# Reading the interface of a minibinder for an Asgard protein

The starting design is a helical minibinder of 66 residues. Its target is a pyridoxamine 5'-phosphate oxidase N-terminal domain-containing protein from the Asgard group, possibly a single domain of it.

Target sequence: MSEEIKFEDIREFFFKMPLVYLATTEENQPRVRPMSLINCEDTLWLTSRSYDEKVQHIKNNPKIEFVFVLQNDEFNGMIRACGLATVVDDLPTKEKLSKAIPFFKDYFKNPEDPDYGLIQLEIEEVRVLSKGNRYKFQWT

Starting design: QKGVAYYLHAFARIAKEKGISEEEAKKETRKLYRKEWNGSEKAFERLMKQVLQHIKVLGLNTDVLI

Predicted structure:
Amino acid sequence: MSEEIKFEDIREFFFKMPLVYLATTEENQPRVRPMSLINCEDTLWLTSRSYDEKVQHIKNNPKIEFVFVLQNDEFNGMIRACGLATVVDDLPTKEKLSKAIPFFKDYFKNPEDPDYGLIQLEIEEVRVLSKGNRYKFQWT
Amino acid sequence: QKGVAYYLHAFARIAKEKGISEEEAKKETRKLYRKEWNGSEKAFERLMKQVLQHIKVLGLNTDVLI
Repeated sequence: MSEEIKFEDIREFFFKMPLVYLATTEENQPRVRPMSLINCEDTLWLTSRSYDEKVQHIKNNPKIEFVFVLQNDEFNGMIRACGLATVVDDLPTKEKLSKAIPFFKDYFKNPEDPDYGLIQLEIEEVRVLSKGNRYKFQWT
Repeated sequence: QKGVAYYLHAFARIAKEKGISEEEAKKETRKLYRKEWNGSEKAFERLMKQVLQHIKVLGLNTDVLI
């Protein structure tokens, strides 16, 4: 039998800038797209064009879920996470995050760029499928 | 060690900043990923395969990730 997975082992993977497939809701219609999951001081974020449809979706319904698959030496499986997303507008936070995003200047001129959108994620629940076993964790 | 999204953005940046072909940018991105890798060769190749598959879809248009 495989060793049991502990949440602390899974939590670390969220902080390595995985590619995730994020679900938002537009008037009861699920919408999905790839996103870069950003870490800053052990909190999770997304950046987006401020005018993108996903930003409006989140303003209207903050409930989100995303999934990613990971195959490395420590873990082989699928990780799903759900929680709440908040569009963040305050400049000091956007300035801080602009320095934490390695690709920031590839897409945005500066933290005051009107096209720069910032979204904070508060993950509530994590579900894992690995080697035929299913796990459910609360985010801590 | 970084995840897939990190290297997708690195690919786009390397191609644009160095003015090199997509094929050369893939090689440079692979070298960057290998330099930072501390796991098994098998795991490295699996993750790099994921990066390369996404590059086939995206090319240089990584704006879709933001």

The binder's first helix lies along target M17, L19 and S36 and reaches F103, D106 and Y107. Its third helix meets target L19, Y21 and N72, and its C-terminal tail runs past target P34, R49 and F108.

Every structure and binding outcome here is computed by a model, not measured. Each mutant is built on the best design so far, called the reference, and compared with it. Changes always name binder residues.

## A5->E

Problem: A5, in the first helix, nestles against target M17, L19 and S36, with a backbone hydrogen bond to M17. Does A5->E make a better predicted binder?

Solution: No, a far worse one. The model cannot place the mutant reliably. Glutamate probably brings too much bulk and charge to a snug, largely nonpolar site.

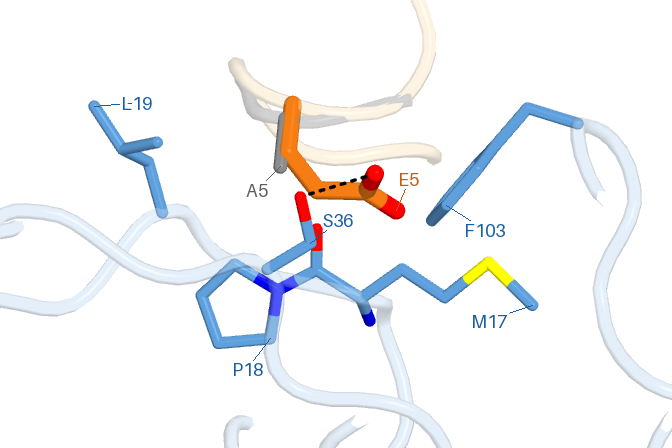
A5->E near target M17, L19 and S36, with the old side chain gray, the new one orange and target residues blue. Dashes in these pictures mark polar contacts in a single prediction; the text goes by what most predictions agree on, which may be fewer bonds.

## Q50->Y

Problem: Q50, in the third helix, grazes target V69 and Q71. We need a predicted binder at least as good as the reference. Does Q50->Y clear that bar?

Solution: Yes, it about matches it, and the reference stays. Tyrosine only brushes target Y21, while binder L8 and L47 gain contact with target L19 and Q71, respectively. Position 50 seems peripheral.

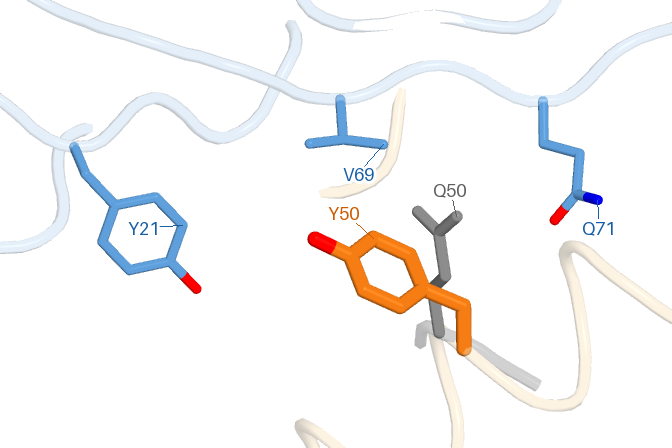
Q50->Y near target Y21, V69 and Q71.

## A5->Y

Problem: Return to A5, seated against target M17, L19 and S36. Does A5->Y reduce predicted affinity?

Solution: Yes, sharply, and no reliable bound arrangement emerges. Tyrosine is uncharged yet fares like glutamate, suggesting that size is the shared difficulty.

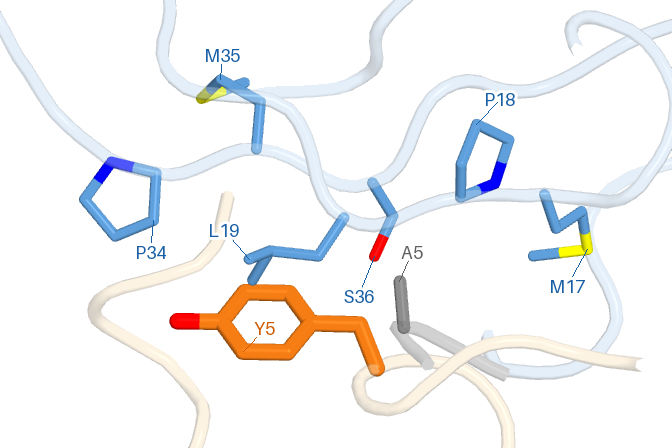
A5->Y near target M17, L19, P34 and S36.

## A43->D/D63->E

Problem: A43, in the third helix, touches target N72, and D63, in the tail, forms a salt bridge with target R49. Does A43->D/D63->E leave predicted binding unchanged?

Solution: No, it goes up, and this mutant becomes the reference. D43 keeps the N72 contact and hydrogen-bonds to the backbone of target D73, despite their like charges. Binder R46 gains a salt bridge to D73, while binder S40 loses its backbone bond there. The longer E63 keeps its bridge and also rests against target Y107. Either change, or both, could be responsible.

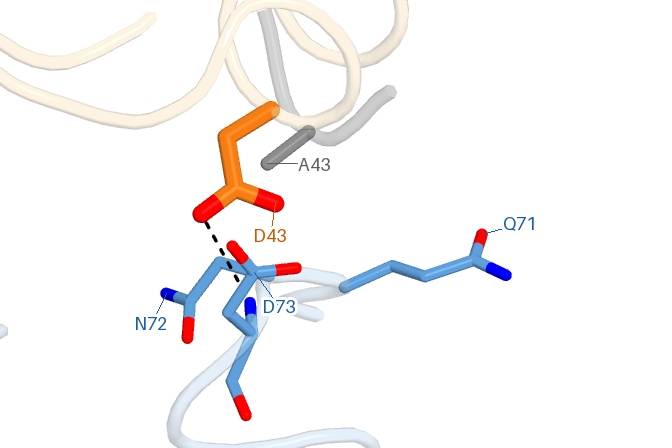
A43->D near target Q71, N72 and D73.

## R46->I/I66->V

Problem: R46 pairs with target D73. The terminal I66 lies against target T47, F103, Y107 and F108, its backbone hydrogen-bonded to target K54. Would R46->I/I66->V bind any differently in the model?

Solution: Yes, more weakly. I46 merely skims target Q71, and V66 keeps the aromatic contacts but loses T47 and K54. The missing salt bridge and the shorter side chain are both plausible causes.

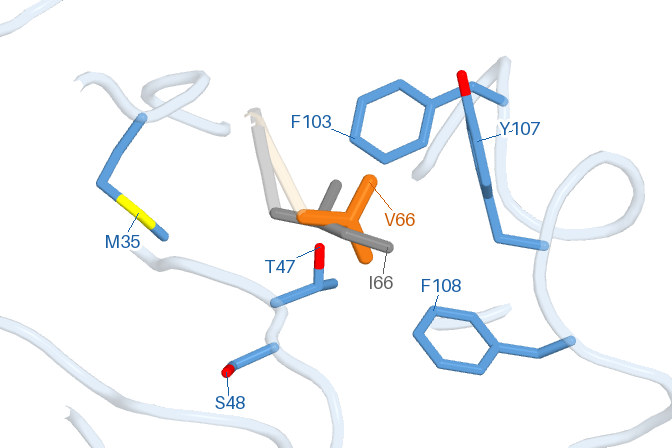
I66->V near target T47, F103, Y107 and F108.

## L8->V/L65->D

Problem: L8, in the first helix, brushes target L19. In the reference's tail, L65 covers target L19 and P34, and its backbone hydrogen-bonds to target S36. Describe how L8->V/L65->D is predicted to bind compared with the reference.

Solution: Far more weakly. V8 makes no lasting contact. D65 shifts to target M35 and S48, forming a salt bridge with target K54 but approaching the like-charged D52. Binder I66 loses target T47 and K54. The rearranged tail may explain the drop, though V8 could contribute.

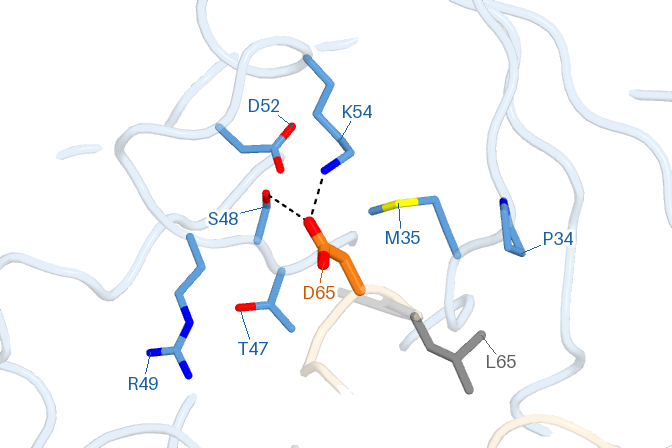
L65->D near target M35, S48, D52 and K54.

## L65->K

Problem: Consider L65 alone, with its hold on target L19, P34 and S36. Does L65->K improve predicted binding?

Solution: No, it makes it far worse. K65 finds no stable partner, binder T62 loses its hydrogen bond to target Y107, and binder E63 loses target R49 and Y107. Leucine's nonpolar fit apparently anchors the neighbouring tail too.

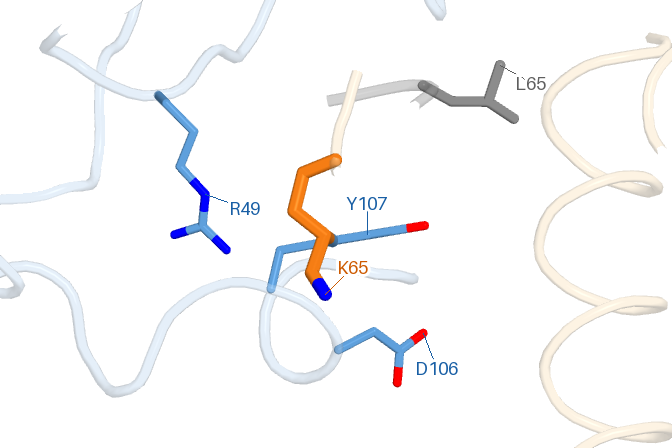
L65->K, with the old binder laid onto the new pose, near target R49, D106 and Y107.

## R13->H/I66->A

Problem: R13, in the first helix, forms a salt bridge with target D106, and I66 sits among target T47, F103, Y107 and F108. Is R13->H/I66->A predicted to be at least as good as the reference?

Solution: No, it falls short. H13 touches target F103 and trades the bridge for a hydrogen bond to D106. A66 retains only Y107 and F108. New contacts elsewhere, including binder A10 with target F103, do not compensate. As with valine, shrinking position 66 may cost packing, but neither mutant isolates it.

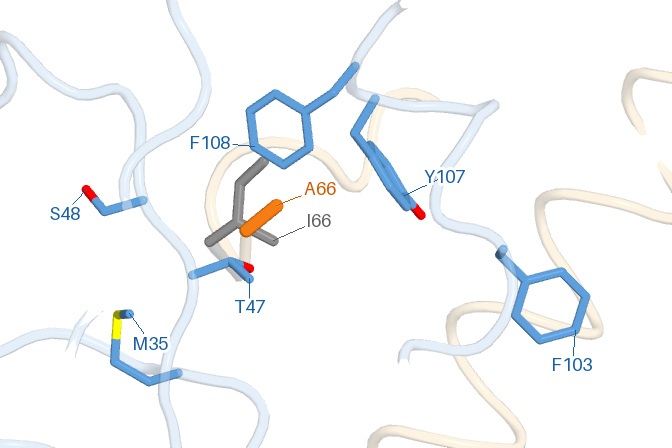
I66->A near target T47, F103, Y107 and F108.

## T62->I/L65->H

Problem: In the tail, T62 hydrogen-bonds to target Y107, and L65 engages target L19, P34 and S36. Does T62->I/L65->H lower the computed affinity?

Solution: Yes, greatly. I62 bonds to Y107 through its backbone. H65 moves to target M35 and S48, and binder I66 loses target T47. The resemblance to aspartate suggests that polar residues at 65 unseat the tail, though I62 may share the blame.

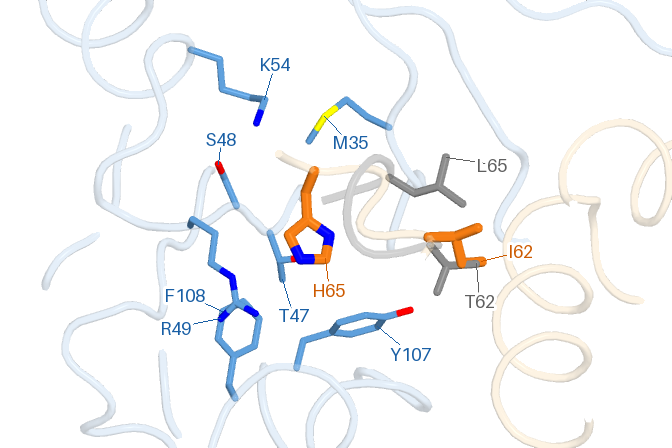
T62->I/L65->H near target M35, S48 and Y107.

## H9->F/D43->K

Problem: H9, in the first helix, hydrogen-bonds to target S36 and Y107 and leans on F103 and Y107. D43 touches target N72 and bonds to the D73 backbone. Does H9->F/D43->K leave modelled binding unchanged?

Solution: No, it falls steeply. F9 touches target M17, S36, F103 and Y107, but its ring cannot make histidine's hydrogen bonds. K43 touches D73 without forming a salt bridge, and binder S40 loses its bond to D73. Lost hydrogen bonds at either site may outweigh the added packing.

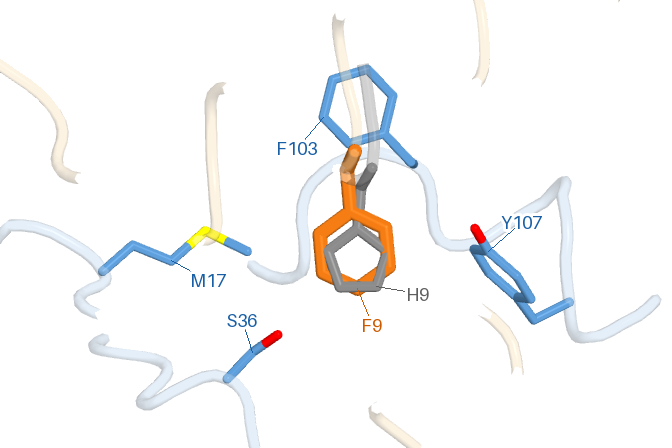
H9->F near target M17, S36, F103 and Y107.

## V4->T

Problem: V4, early in the first helix, rests on target L19. Would V4->T be expected to bind any differently?

Solution: No, essentially no differently, so the reference stays. Threonine keeps the L19 contact, probably because it shares valine's branched shape.

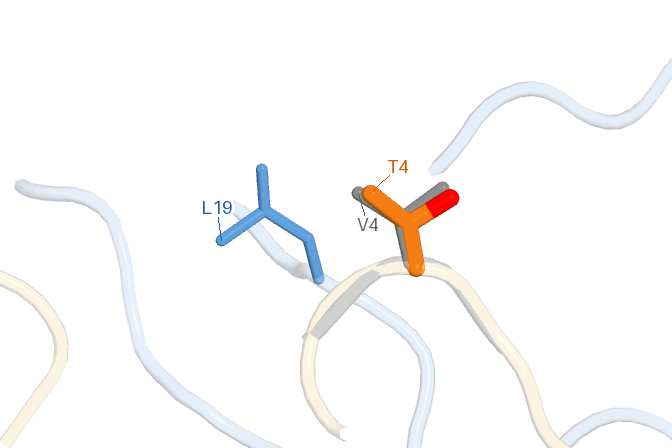
V4->T beside target L19.

## V4->I/V64->I

Problem: V4 contacts target L19, while V64, in the tail, grazes target P34. How does the predicted binding of V4->I/V64->I compare with the reference?

Solution: It is about the same, and neither change is kept. Both isoleucines repeat the old contacts, and binder Q50 gains a hydrogen bond to target Q71. The extra carbons seem to find nothing useful to fill.

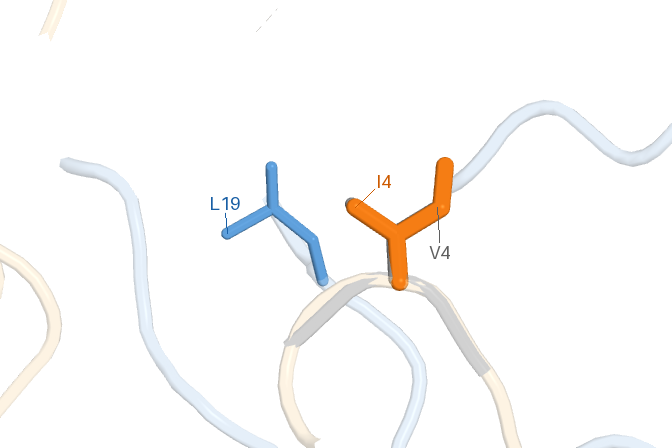
V4->I beside target L19.

## K42->E

Problem: K42, in the third helix, has no persistent contact with the target. Does K42->E give a better predicted binder?

Solution: No, it is about the same, and the reference stays. E42 lies near the like-charged target D73, but solvent may screen the repulsion.

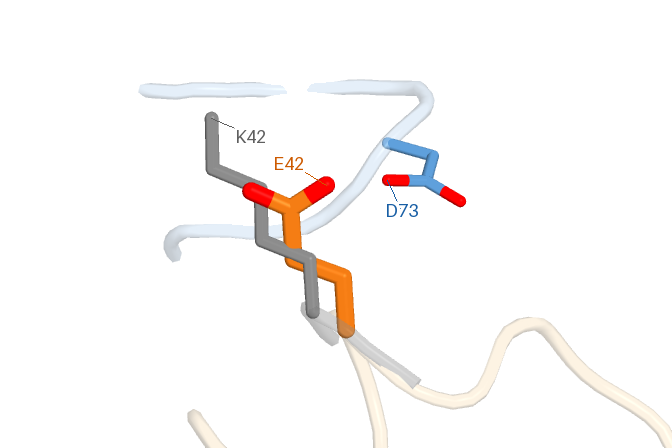
K42->E near target D73.

## R46->A/L65->M

Problem: R46 bridges to target D73, and L65 meets target L19, P34 and S36. We need to match or beat the reference. Does R46->A/L65->M manage that in the model?

Solution: No, it falls short. A46 loses the bridge and only brushes target Q71. M65 keeps L19 and P34 but not the hydrogen bonds to S36. The drop is milder than with the polar replacements at 65, perhaps because methionine preserves the packing. Either change could cause it.

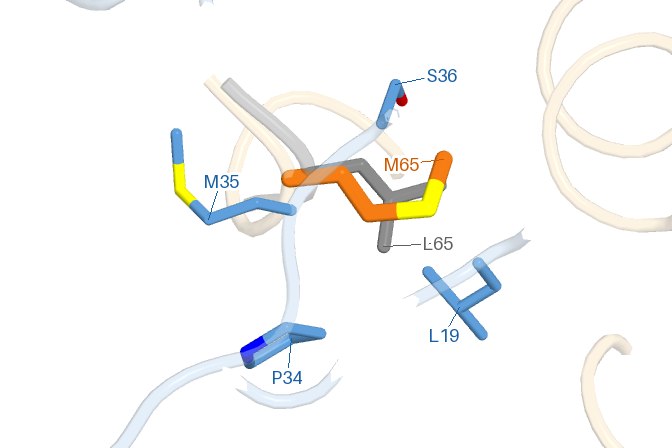
L65->M near target L19, P34 and S36.

## E63->I

Problem: E63 forms a salt bridge with target R49 and lies against Y107. Does E63->I reduce predicted affinity?

Solution: Yes, it does. Isoleucine keeps the Y107 contact but cannot pair with R49. This lone change points to the salt bridge as a real contributor in the model.

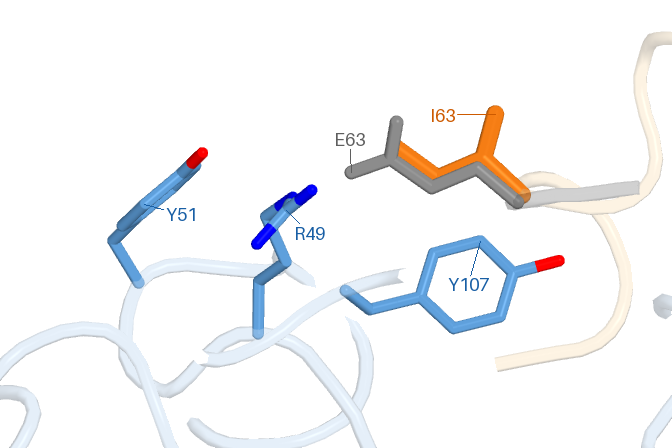
E63->I near target R49, Y51 and Y107.

## Y33->L

Problem: Y33, in the second helix, makes no lasting contact with the target. Does Y33->L leave predicted binding unchanged?

Solution: No, it goes up, and this mutant becomes the reference. L33 also stays clear of the target, so contacts do not explain the gain. Leucine might suit the binder's own fold better, but that is conjecture.

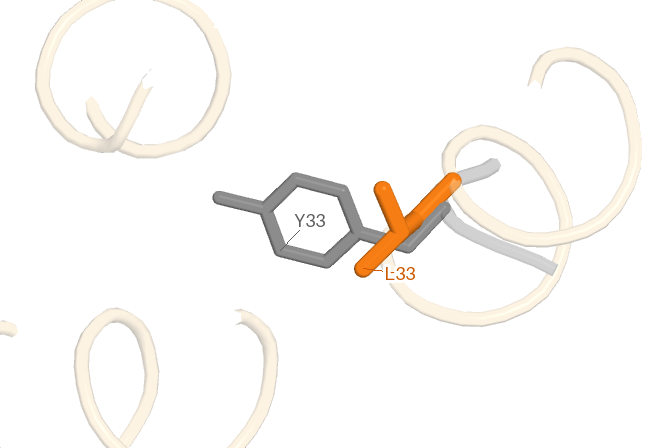
Y33->L, with no target residue close enough to be drawn.

## L8->F

Problem: L8 lightly touches target L19. Would L8->F bind any differently from the new reference in the model?

Solution: Yes, more weakly. F8 has no consistent target contact, and binder I66 loses target F108. The larger ring may disturb the tail's seating indirectly.

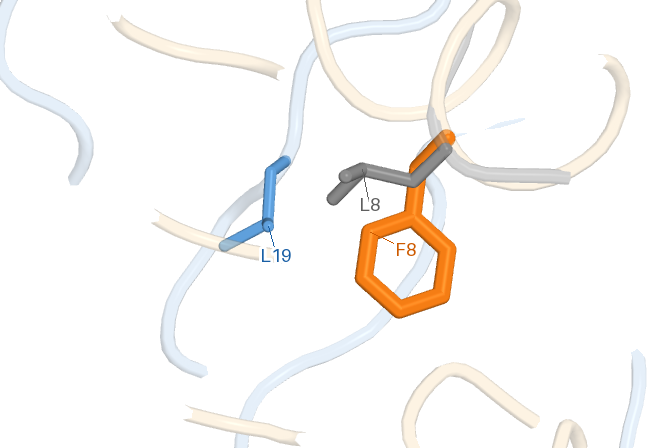
L8->F near target L19.

## K16->I/L65->F

Problem: Binder K16, in the first helix, skims target D106, and L65 holds target L19, P34 and S36. Describe the predicted binding of K16->I/L65->F against the reference.

Solution: It is far weaker. I16 loses touch with the target. F65 keeps L19, P34 and the backbone-to-backbone bond with S36, but loses the other S36 hydrogen bond. These modest differences hardly explain so large a drop. The ring may fit poorly, or the lysine may matter.

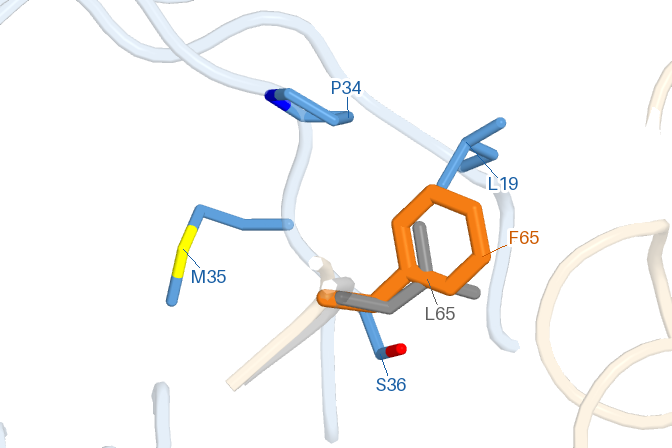
L65->F near target L19, P34 and S36.

## H54->F/K56->E

Problem: In the third helix, H54 touches target L19 and hydrogen-bonds to target Y21, while K56 has no regular target partner. Does H54->F/K56->E make a better predicted binder?

Solution: No, it is about the same, and the reference stays. F54 keeps L19 but gives up the hydrogen bond, and E56 remains out of contact. The bond to Y21 appears dispensable, unless another effect offsets its loss.

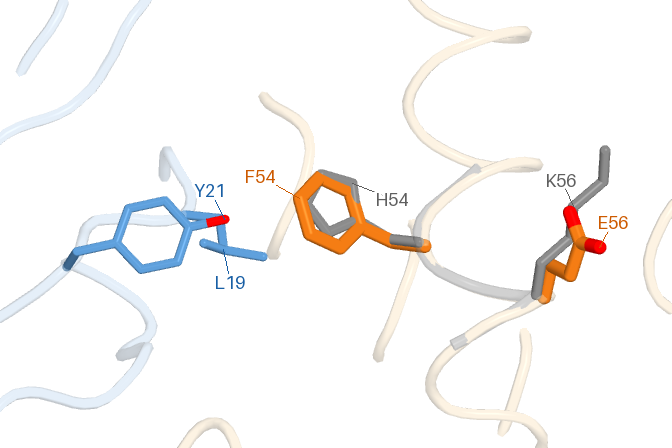
H54->F/K56->E with target L19 and Y21.

## What this target wants

The best design carries Y33->L/A43->D/D63->E. Its modelled interface is confident, and it is predicted to bind far better than the start.

Final design: QKGVAYYLHAFARIAKEKGISEEEAKKETRKLLRKEWNGSEKDFERLMKQVLQHIKVLGLNTEVLI

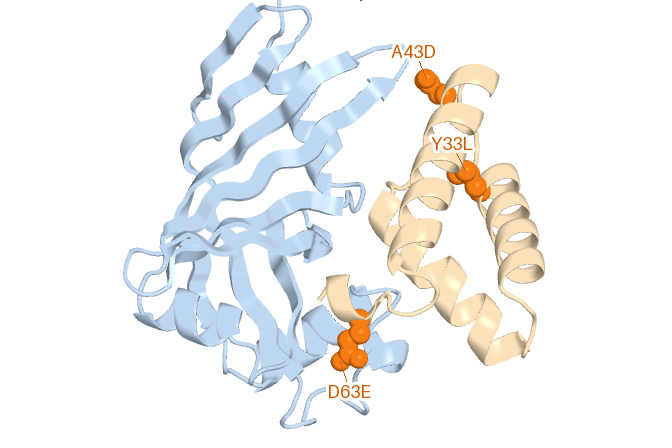
The final complex, with the target pale blue, the binder pale orange and side chains that differ from the start as orange spheres.

The predictions favor an interface carried by the first helix and the tail. Binder position 5 needs a small side chain against target M17, L19 and S36. Position 65 favors leucine over target L19 and P34, with its backbone bonded to S36, and position 63 favors an acid paired with target R49.

Evidence from paired changes is less certain. It supports binder H9 bonding to target S36 and Y107, I66 filling the space by target F103, Y107 and F108, R13 pairing with target D106, and D43 and R46 engaging target D73. Away from the interface, leucine is favored over tyrosine at binder position 33.

Binder positions 4, 42, 50, 54, 56 and 64 tolerate the replacements tried, without predicted gain. The predictions argue against bulk at 5, phenylalanine at 8, losing the charge at 63, and probably shortening 66 or putting a charged, polar or aromatic side chain at 65.